Engineer: A lone histidine sits among arginines, acidic residues and valines at the site on this target, a transposase family protein from Methanomicrobiales. The binder is a nanobody, numbered sequentially rather than by an antibody scheme.

Target: MRPVKVPPMLQTLVQVGLSAVEGREFSMLDSCPHCGGEVSGYDRKVRKFVTLIEGGSARDIHVVVRRFRCSRCGAIVPARAPFYPGTRMGSPVVDLCIVLSRSLTPGKTVALMRALGIAVDRGTVRNLRARDSGEIPTTEMFGTVLPQSMVSLLLAAFRNL

Starting binder: QVQLQESGGGLVQPGGSLRLSCAASGTILGKHLTGWYRQAPGKERELVASIARAGIITYAESVEGRFTISRDNVKNTLYLQMNSLKPEDTAMYYCRDFNTDSWGQGTQVTVSS

Folding the sequences together gives this model.
């Protein structure tokens, strides 16, 4: 079976852009989302953002999400961060799975994501596809249609170079 | 599999200093997100400090300004310099490689008068 191919420049941008988020802290929260109370720092959680394929080996990329305690209701709440509830990957990666799976089978979606250097299993793609109930904005990069969330992440990574 | 070994813990008076070391069995410093956790008796393990491949550093609020994370990529060793130690810093300290989800065995730090 021939592997799926993508433009080499796109593969490079995706790998570099996703790697660049490693260790980045998400710490923005103005007030408690439950009651509007004042919040103060509580702890930091490390969350997996994506698994990349690097030299034939998997490498997990993590980010740091600050959590806060509300002084009014006592809730422990996370900062705003690029994650959907009930998922184990960053929201731009989830968006990519969903967008690709609209026109590809789960197996072909996995193959294309692997060609971009992203490890995801077929079961995960099927589950994310079934959860899609909304529109995901897309744009084009190097002749490939990608979710806007991914493009924005990649562009932000290269702006800092 | 990466093997991690902490050292440098001990008993120290409040206001004192300690330097923790974490020796790694593979060439991971400068390539992986790594960091220090601690666990005090009866509490959950918490992140103390982390350092990413690109050099991005994060500290827990309770240690910022007092602790410094660093690494020596030649010796493949992660460090935690702990200054102005307080009784609240008493805990078992662990190093972690996030990319392989590997932990060390821990080193005890006890701060008491």
């Amino acid at each position: 079976m021939r592997p799926v191919k993508v433009p080499p420049m796109l593969q490079t941008l995706v790998q570099v852009g996703l790697s660049a988020v490693e260790g980045r802290e998400f710490s923005m929260l103005d007030s408690c989302p439950h009651c509007g109370g004042e919040v103060s720092g509580y702890d930091r959680k490390v969350r997996k953002f994506v698994t990349l394929i690097e030299g034939g080996s998997a490498r997990d990329i993590h980010v740091v999400v600050r959590r806060f305690r509300c002084s009014r209701c006592g809730a422990i709440v996370p900062a705003r961060a690029p994650f959907y509830p009930g998922t184990r990957m960053g929201s731009p990666v989830v968006d990519l799975c969903i967008v690709l799976s609209r026109s590809l089978t789960p197996g072909k979606t996995v193959a294309l994501m692997r060609a971009l250097g992203i490890a995801v299993d077929r079961g995960t793609v099927r589950n994310l596809r079934a959860r899609d109930s909304g529109e995901i904005p897309t744009t084009e990069m190097f002749g490939t249609v990608l979710p806007q969330s991914m493009v924005s992440l990649l562009l932000a990574a290269f702006r800092n170079l | 599999q990466v093997q991690l070994q902490e050292s440098g813990g001990g008993l120290v008076q409040p206001g004192g200093s300690l330097r923790l070391s974490c020796a790694a069995s593979g060439t991971i410093l400068g390539k992986h997100l790594t960091g220090w956790y601690r666990q005090a008796p009866g509490k959950e393990r918490e992140l103390v400090a982390s350092i990413a491949r690109a050099g991005i550093i994060t500290y827990a609020e309770s240690v910022e300004g007092r602790f410094t994370i660093s690494r020596d990529n030649v010796k493949n060793t992660l460090y935690l310099q702990m200054n102005s130690l307080k009784p609240e810093d008493t805990a078992m300290y662990y190093c972690r490689d996030f990319n392989t989800d590997s932990w060390g065995q821990g080193t005890q730090v006890t701060v008491s008068s």

Analyst: That histidine is the target's H62, on a strand. Every structure and binding effect here is computed, not measured.

Engineer: The first variant combines H32→Y in CDR1, R53→Y in CDR2 and F98→Y in CDR3. H32 grazes the target's E22, R53 forms a salt bridge with its E54 near R59, and F98 rests on its V46 and H62. Do these edits improve recognition?

Analyst: No, predicted recognition worsens sharply. The binder has no reliable placement, and no single edit can take the blame.

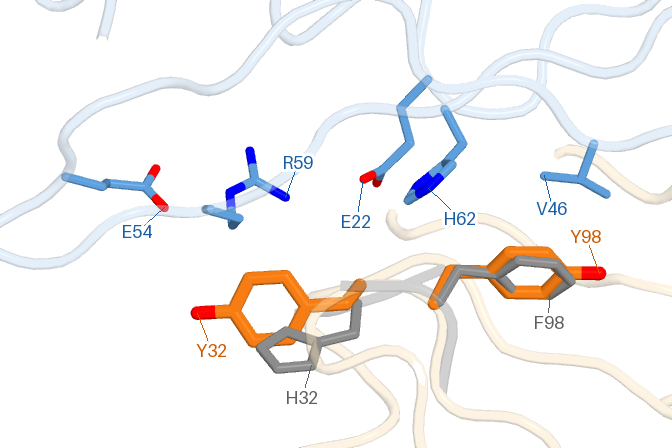
F98→Y and H32→Y, overlaid on the earlier pose near target E22, V46, E54, R59 and H62, with old side chains gray, new ones orange and target residues blue. Here and below, any dashes link polar atoms that lie close in one sampled model; only those that persist from model to model count as bonds in the text.

Engineer: Verdict on F98→L alone, replacing the ring against target V46 and H62?

Analyst: Highly detrimental, by prediction. No convincing complex emerges. Leucine is hydrophobic too, so this patch probably needs phenylalanine's broad, flat shape.

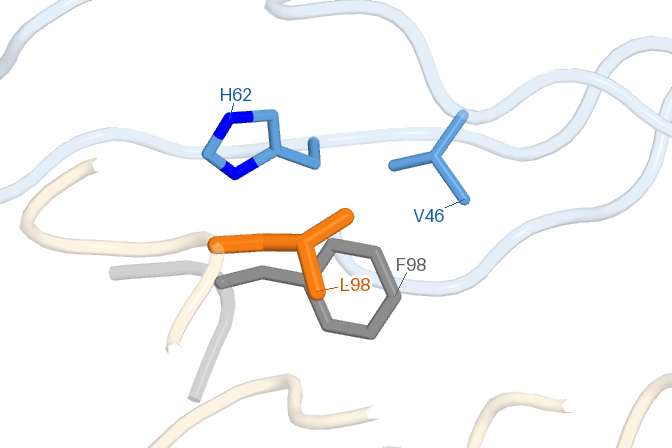
F98→L beside target V46 and H62.

Engineer: T58 in CDR2 brushes the target's G23, E25, R44 and V64. Could T58→V boost binding?

Analyst: Yes, predicted binding rises, and this becomes the running best. V58 settles against E25 and V64, although binder A52 loosens from target E22. Swapping a hydroxyl for a methyl keeps the branched shape and likely suits V64 and the carbon stem of E25.

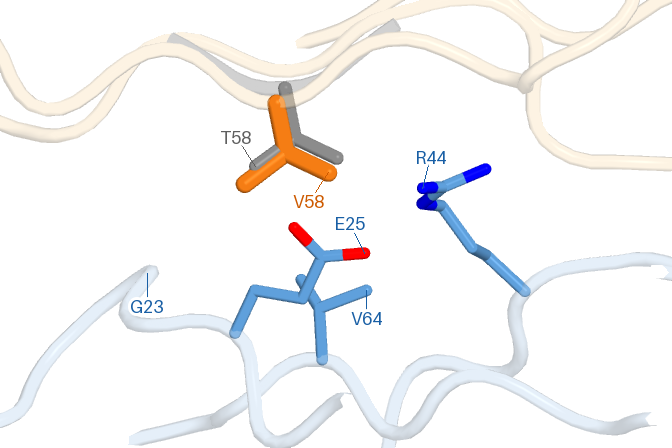
T58→V with target G23, E25, R44 and V64.

Engineer: L33 in CDR1 now lies against the target's loop at E22 and G23. Will L33→P let the binder engage more strongly?

Analyst: No, far less strongly in the prediction, with no dependable pose. Proline may lose leucine's reach while constraining the backbone.

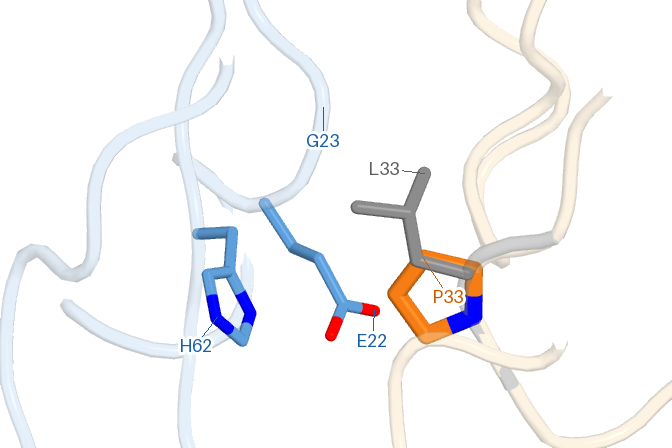
L33→P, overlaid on the earlier pose near target E22, G23 and H62.

Engineer: Does F98→G, removing the side chain that covers target V46 and H62, improve recognition?

Analyst: No, modelled recognition drops steeply and the docking becomes uncertain. Glycine presumably leaves that patch uncovered.

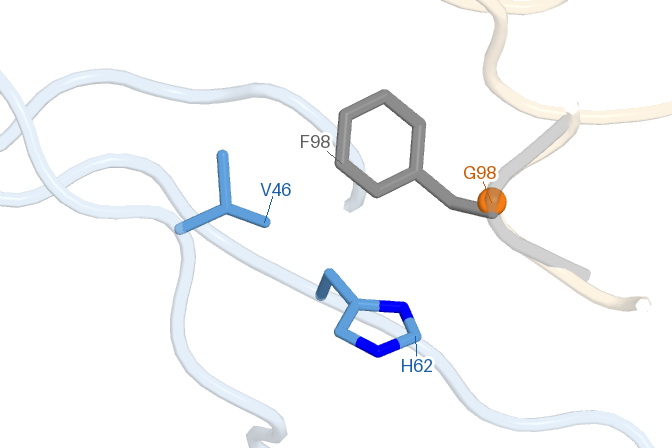
F98→G, overlaid on the earlier pose near target V46 and H62.

Engineer: Verdict on L33→K, where leucine meets the target's E22 and G23?

Analyst: Strongly detrimental, as computed, without a trustworthy pose. Lysine could in principle pair with E22, but taken with proline, this suggests that leucine's nonpolar fit matters more.

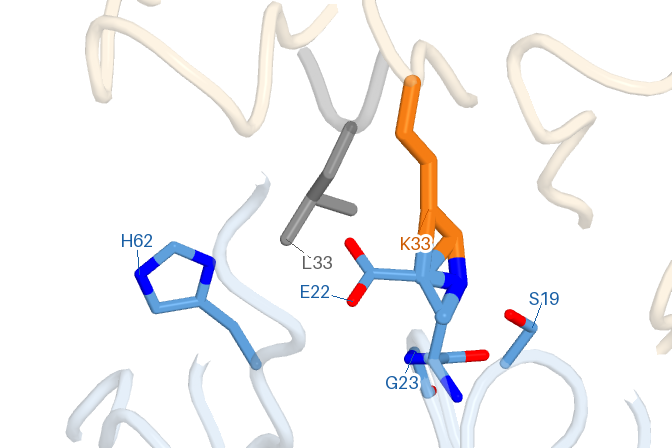
L33→K with target S19, E22, G23 and H62.

Engineer: In the running best, R53's notable contact is with the target's R59, a like charge. Could R53→Q boost binding?

Analyst: No, predicted binding weakens. Q53 only skims E22 and R59. Any relief from repulsion may be outweighed by losing the ability to pair with target E54, as arginine does in the starting design.

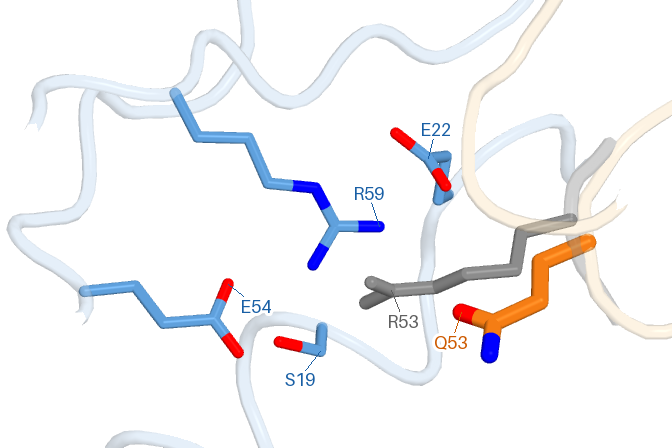
R53→Q with target S19, E22, E54 and R59.

Engineer: A52 in CDR2 lightly touches the target's E22 and G23. Will A52→Y make the binder engage more strongly?

Analyst: No, much weaker engagement is expected. The binder finds no clear position, perhaps because a ring cannot fit so close to that loop.

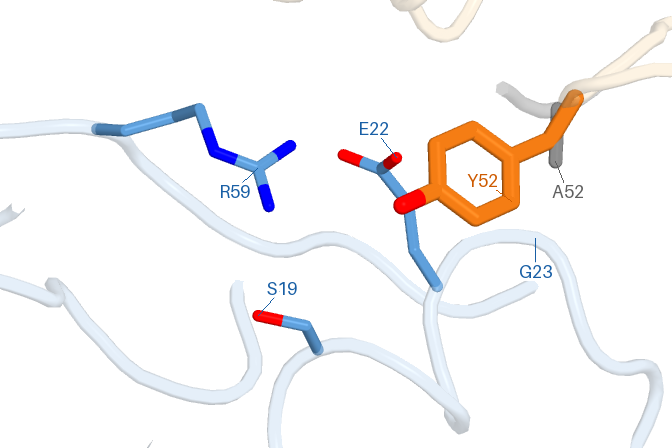
A52→Y, overlaid on the earlier pose near target S19, E22, G23 and R59.

Engineer: Does F98→R, putting a charge where the ring meets target V46 and H62, improve recognition?

Analyst: No, predicted recognition is far worse, and the pose is unresolved. Arginine has bulk, but like leucine and glycine it lacks the aromatic face this patch seems to favor.

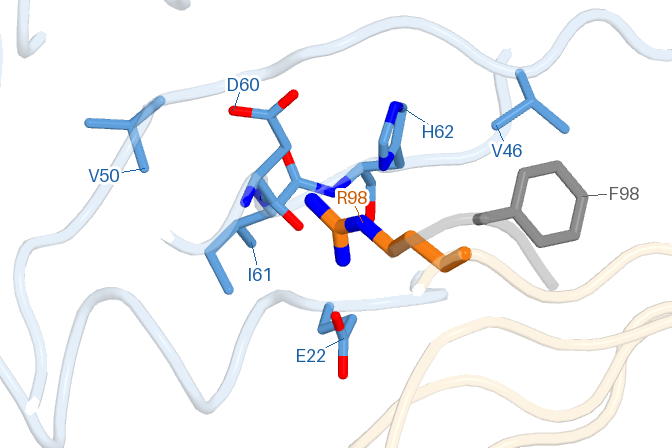
F98→R, overlaid on the earlier pose near target E22, V46, V50, D60, I61 and H62.

Engineer: S50 in CDR2 just reaches the target's V64. Verdict on S50→G?

Analyst: Severely detrimental in the prediction, leaving no credible complex. So faint a contact doesn't explain that. Glycine might loosen the binder's own structure.

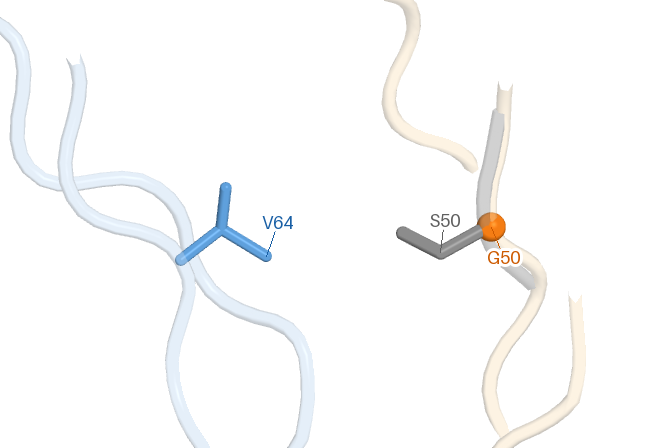
S50→G, overlaid on the earlier pose near target V64.

Engineer: Could R53→G, removing the positive charge beside target R59, boost binding?

Analyst: No, computed binding falls. G53 makes no lasting target contact. As with glutamine, the arginine appears to contribute more than its repulsion costs.

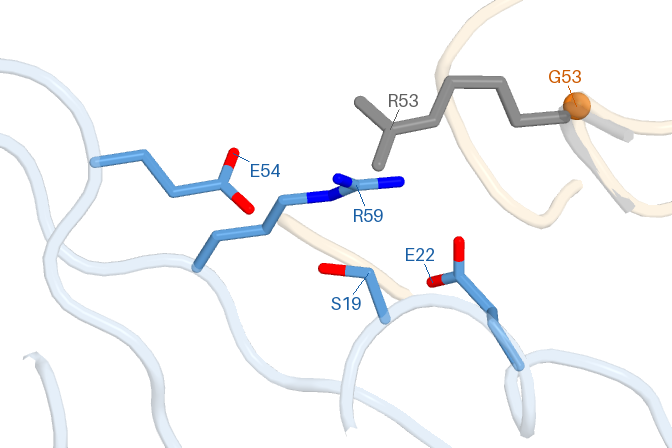
R53→G with target S19, E22, E54 and R59.

Engineer: Next come T34→V in CDR1, A54→S in CDR2 and N99→S in CDR3. Binder T34 and A54 have no consistent target contact, while N99 leans on the target's R59 and hydrogen-bonds to its D60 backbone. Will these let the binder engage more strongly?

Analyst: Yes, more strongly by prediction, and all three enter the running best. V34 still has no steady partner, S54 grazes E22, and S99 keeps only faint contact with R59 and D60. These contacts don't explain the gain, and no edit can be credited alone.

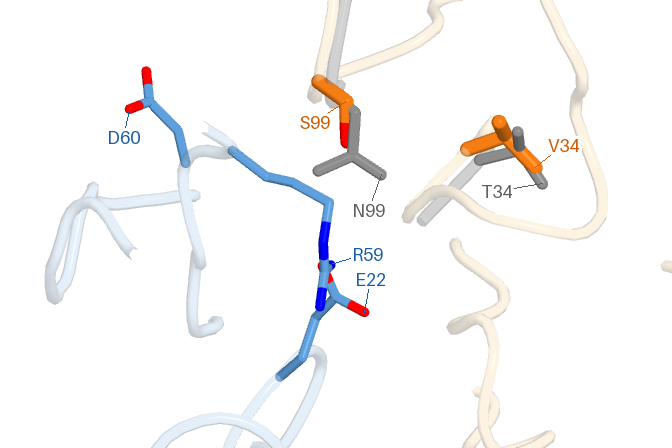
N99→S and T34→V with target E22, R59 and D60.

Engineer: Now A52→V, R53→H and Y59→E, all in CDR2. A52 brushes the target's E22 and G23, R53 sits near its R59, and binder Y59 has a backbone hydrogen bond with its R44. Do these improve recognition?

Analyst: No, modelled recognition is much worse, with no firm placement. Crowding at 52, lost charge at 53 or the lost ring at 59 could each contribute.

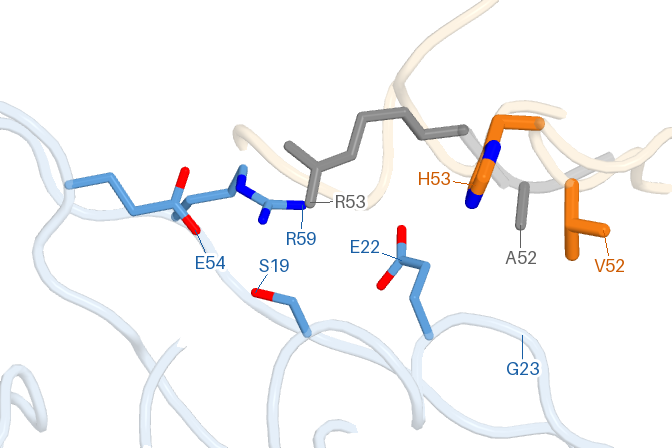
R53→H and A52→V with target S19, E22, G23, E54 and R59.

Engineer: K31 in CDR1 now only skims the target's R59. Verdict on K31→S?

Analyst: Neutral in the prediction, so K31 stays. Serine skims R59 too, suggesting that the lysine side chain adds little.

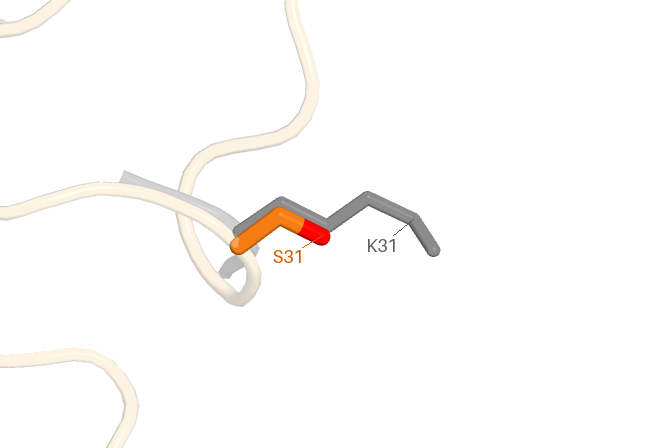
K31→S, with no target residue close enough to draw.

Engineer: S99 makes faint contact with the target's R59 and D60. Could S99→Q boost binding?

Analyst: Yes, it is predicted to boost binding, and it joins the running best. Q99 lies along R59 and hydrogen-bonds to the D60 backbone, while binder A52 closes back onto target E22. The longer amide probably recovers the reach that asparagine had and serine lacks.

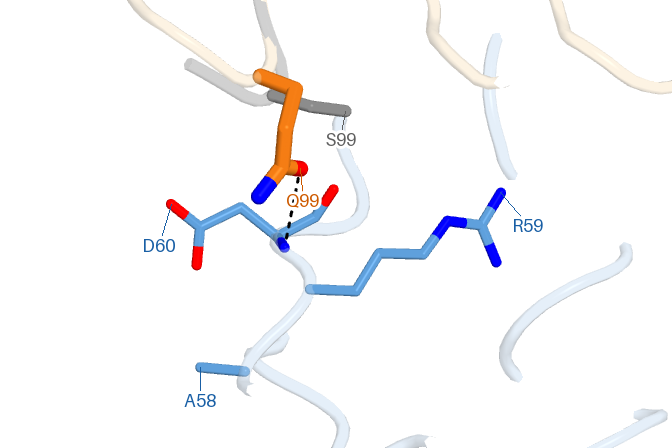
S99→Q with target A58, R59 and D60.

Engineer: Which design is best overall?

Analyst: That last variant, which carries T34→V, A54→S, T58→V and N99→Q relative to the start. Its predicted binding is far better, and its interface is modelled with confidence.

Final binder: QVQLQESGGGLVQPGGSLRLSCAASGTILGKHLVGWYRQAPGKERELVASIARSGIIVYAESVEGRFTISRDNVKNTLYLQMNSLKPEDTAMYYCRDFQTDSWGQGTQVTVSS

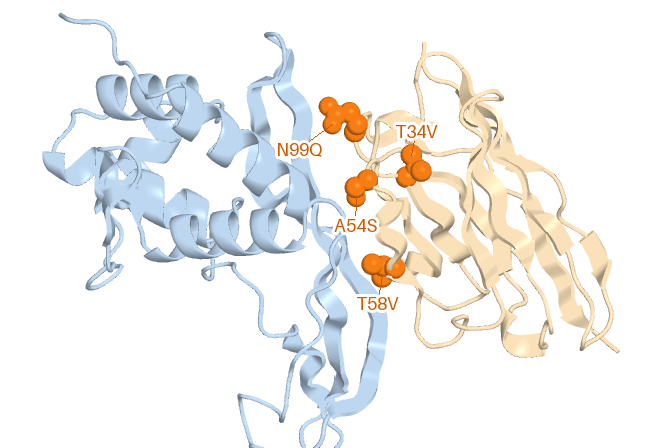
The final complex, with the target pale blue, the binder pale orange and side chains that differ from the start as orange spheres.

Engineer: What does this target want from a binder?

Analyst: The predictions favor nonpolar cover for the target's valines: the aromatic F98 and framework L47 on V46, and V58 on V64 and neighboring E25. Along the target's loop, they favor leucine at binder 33 and a small alanine at 52 against E22, with I56 against R24.

Polar contacts complete the modelled interface. Binder R53 pairs with target E54, framework E61 pairs with target R66, and binder Y59 keeps its backbone hydrogen bond with target R44. At binder 99, glutamine is favored over serine for reaching the target's R59 and D60 backbone.

The predictions argue against losing the ring at 98, placing proline or lysine at 33, a bulky ring at 52 or glycine at 50, and neutralizing R53 merely because a like charge is nearby.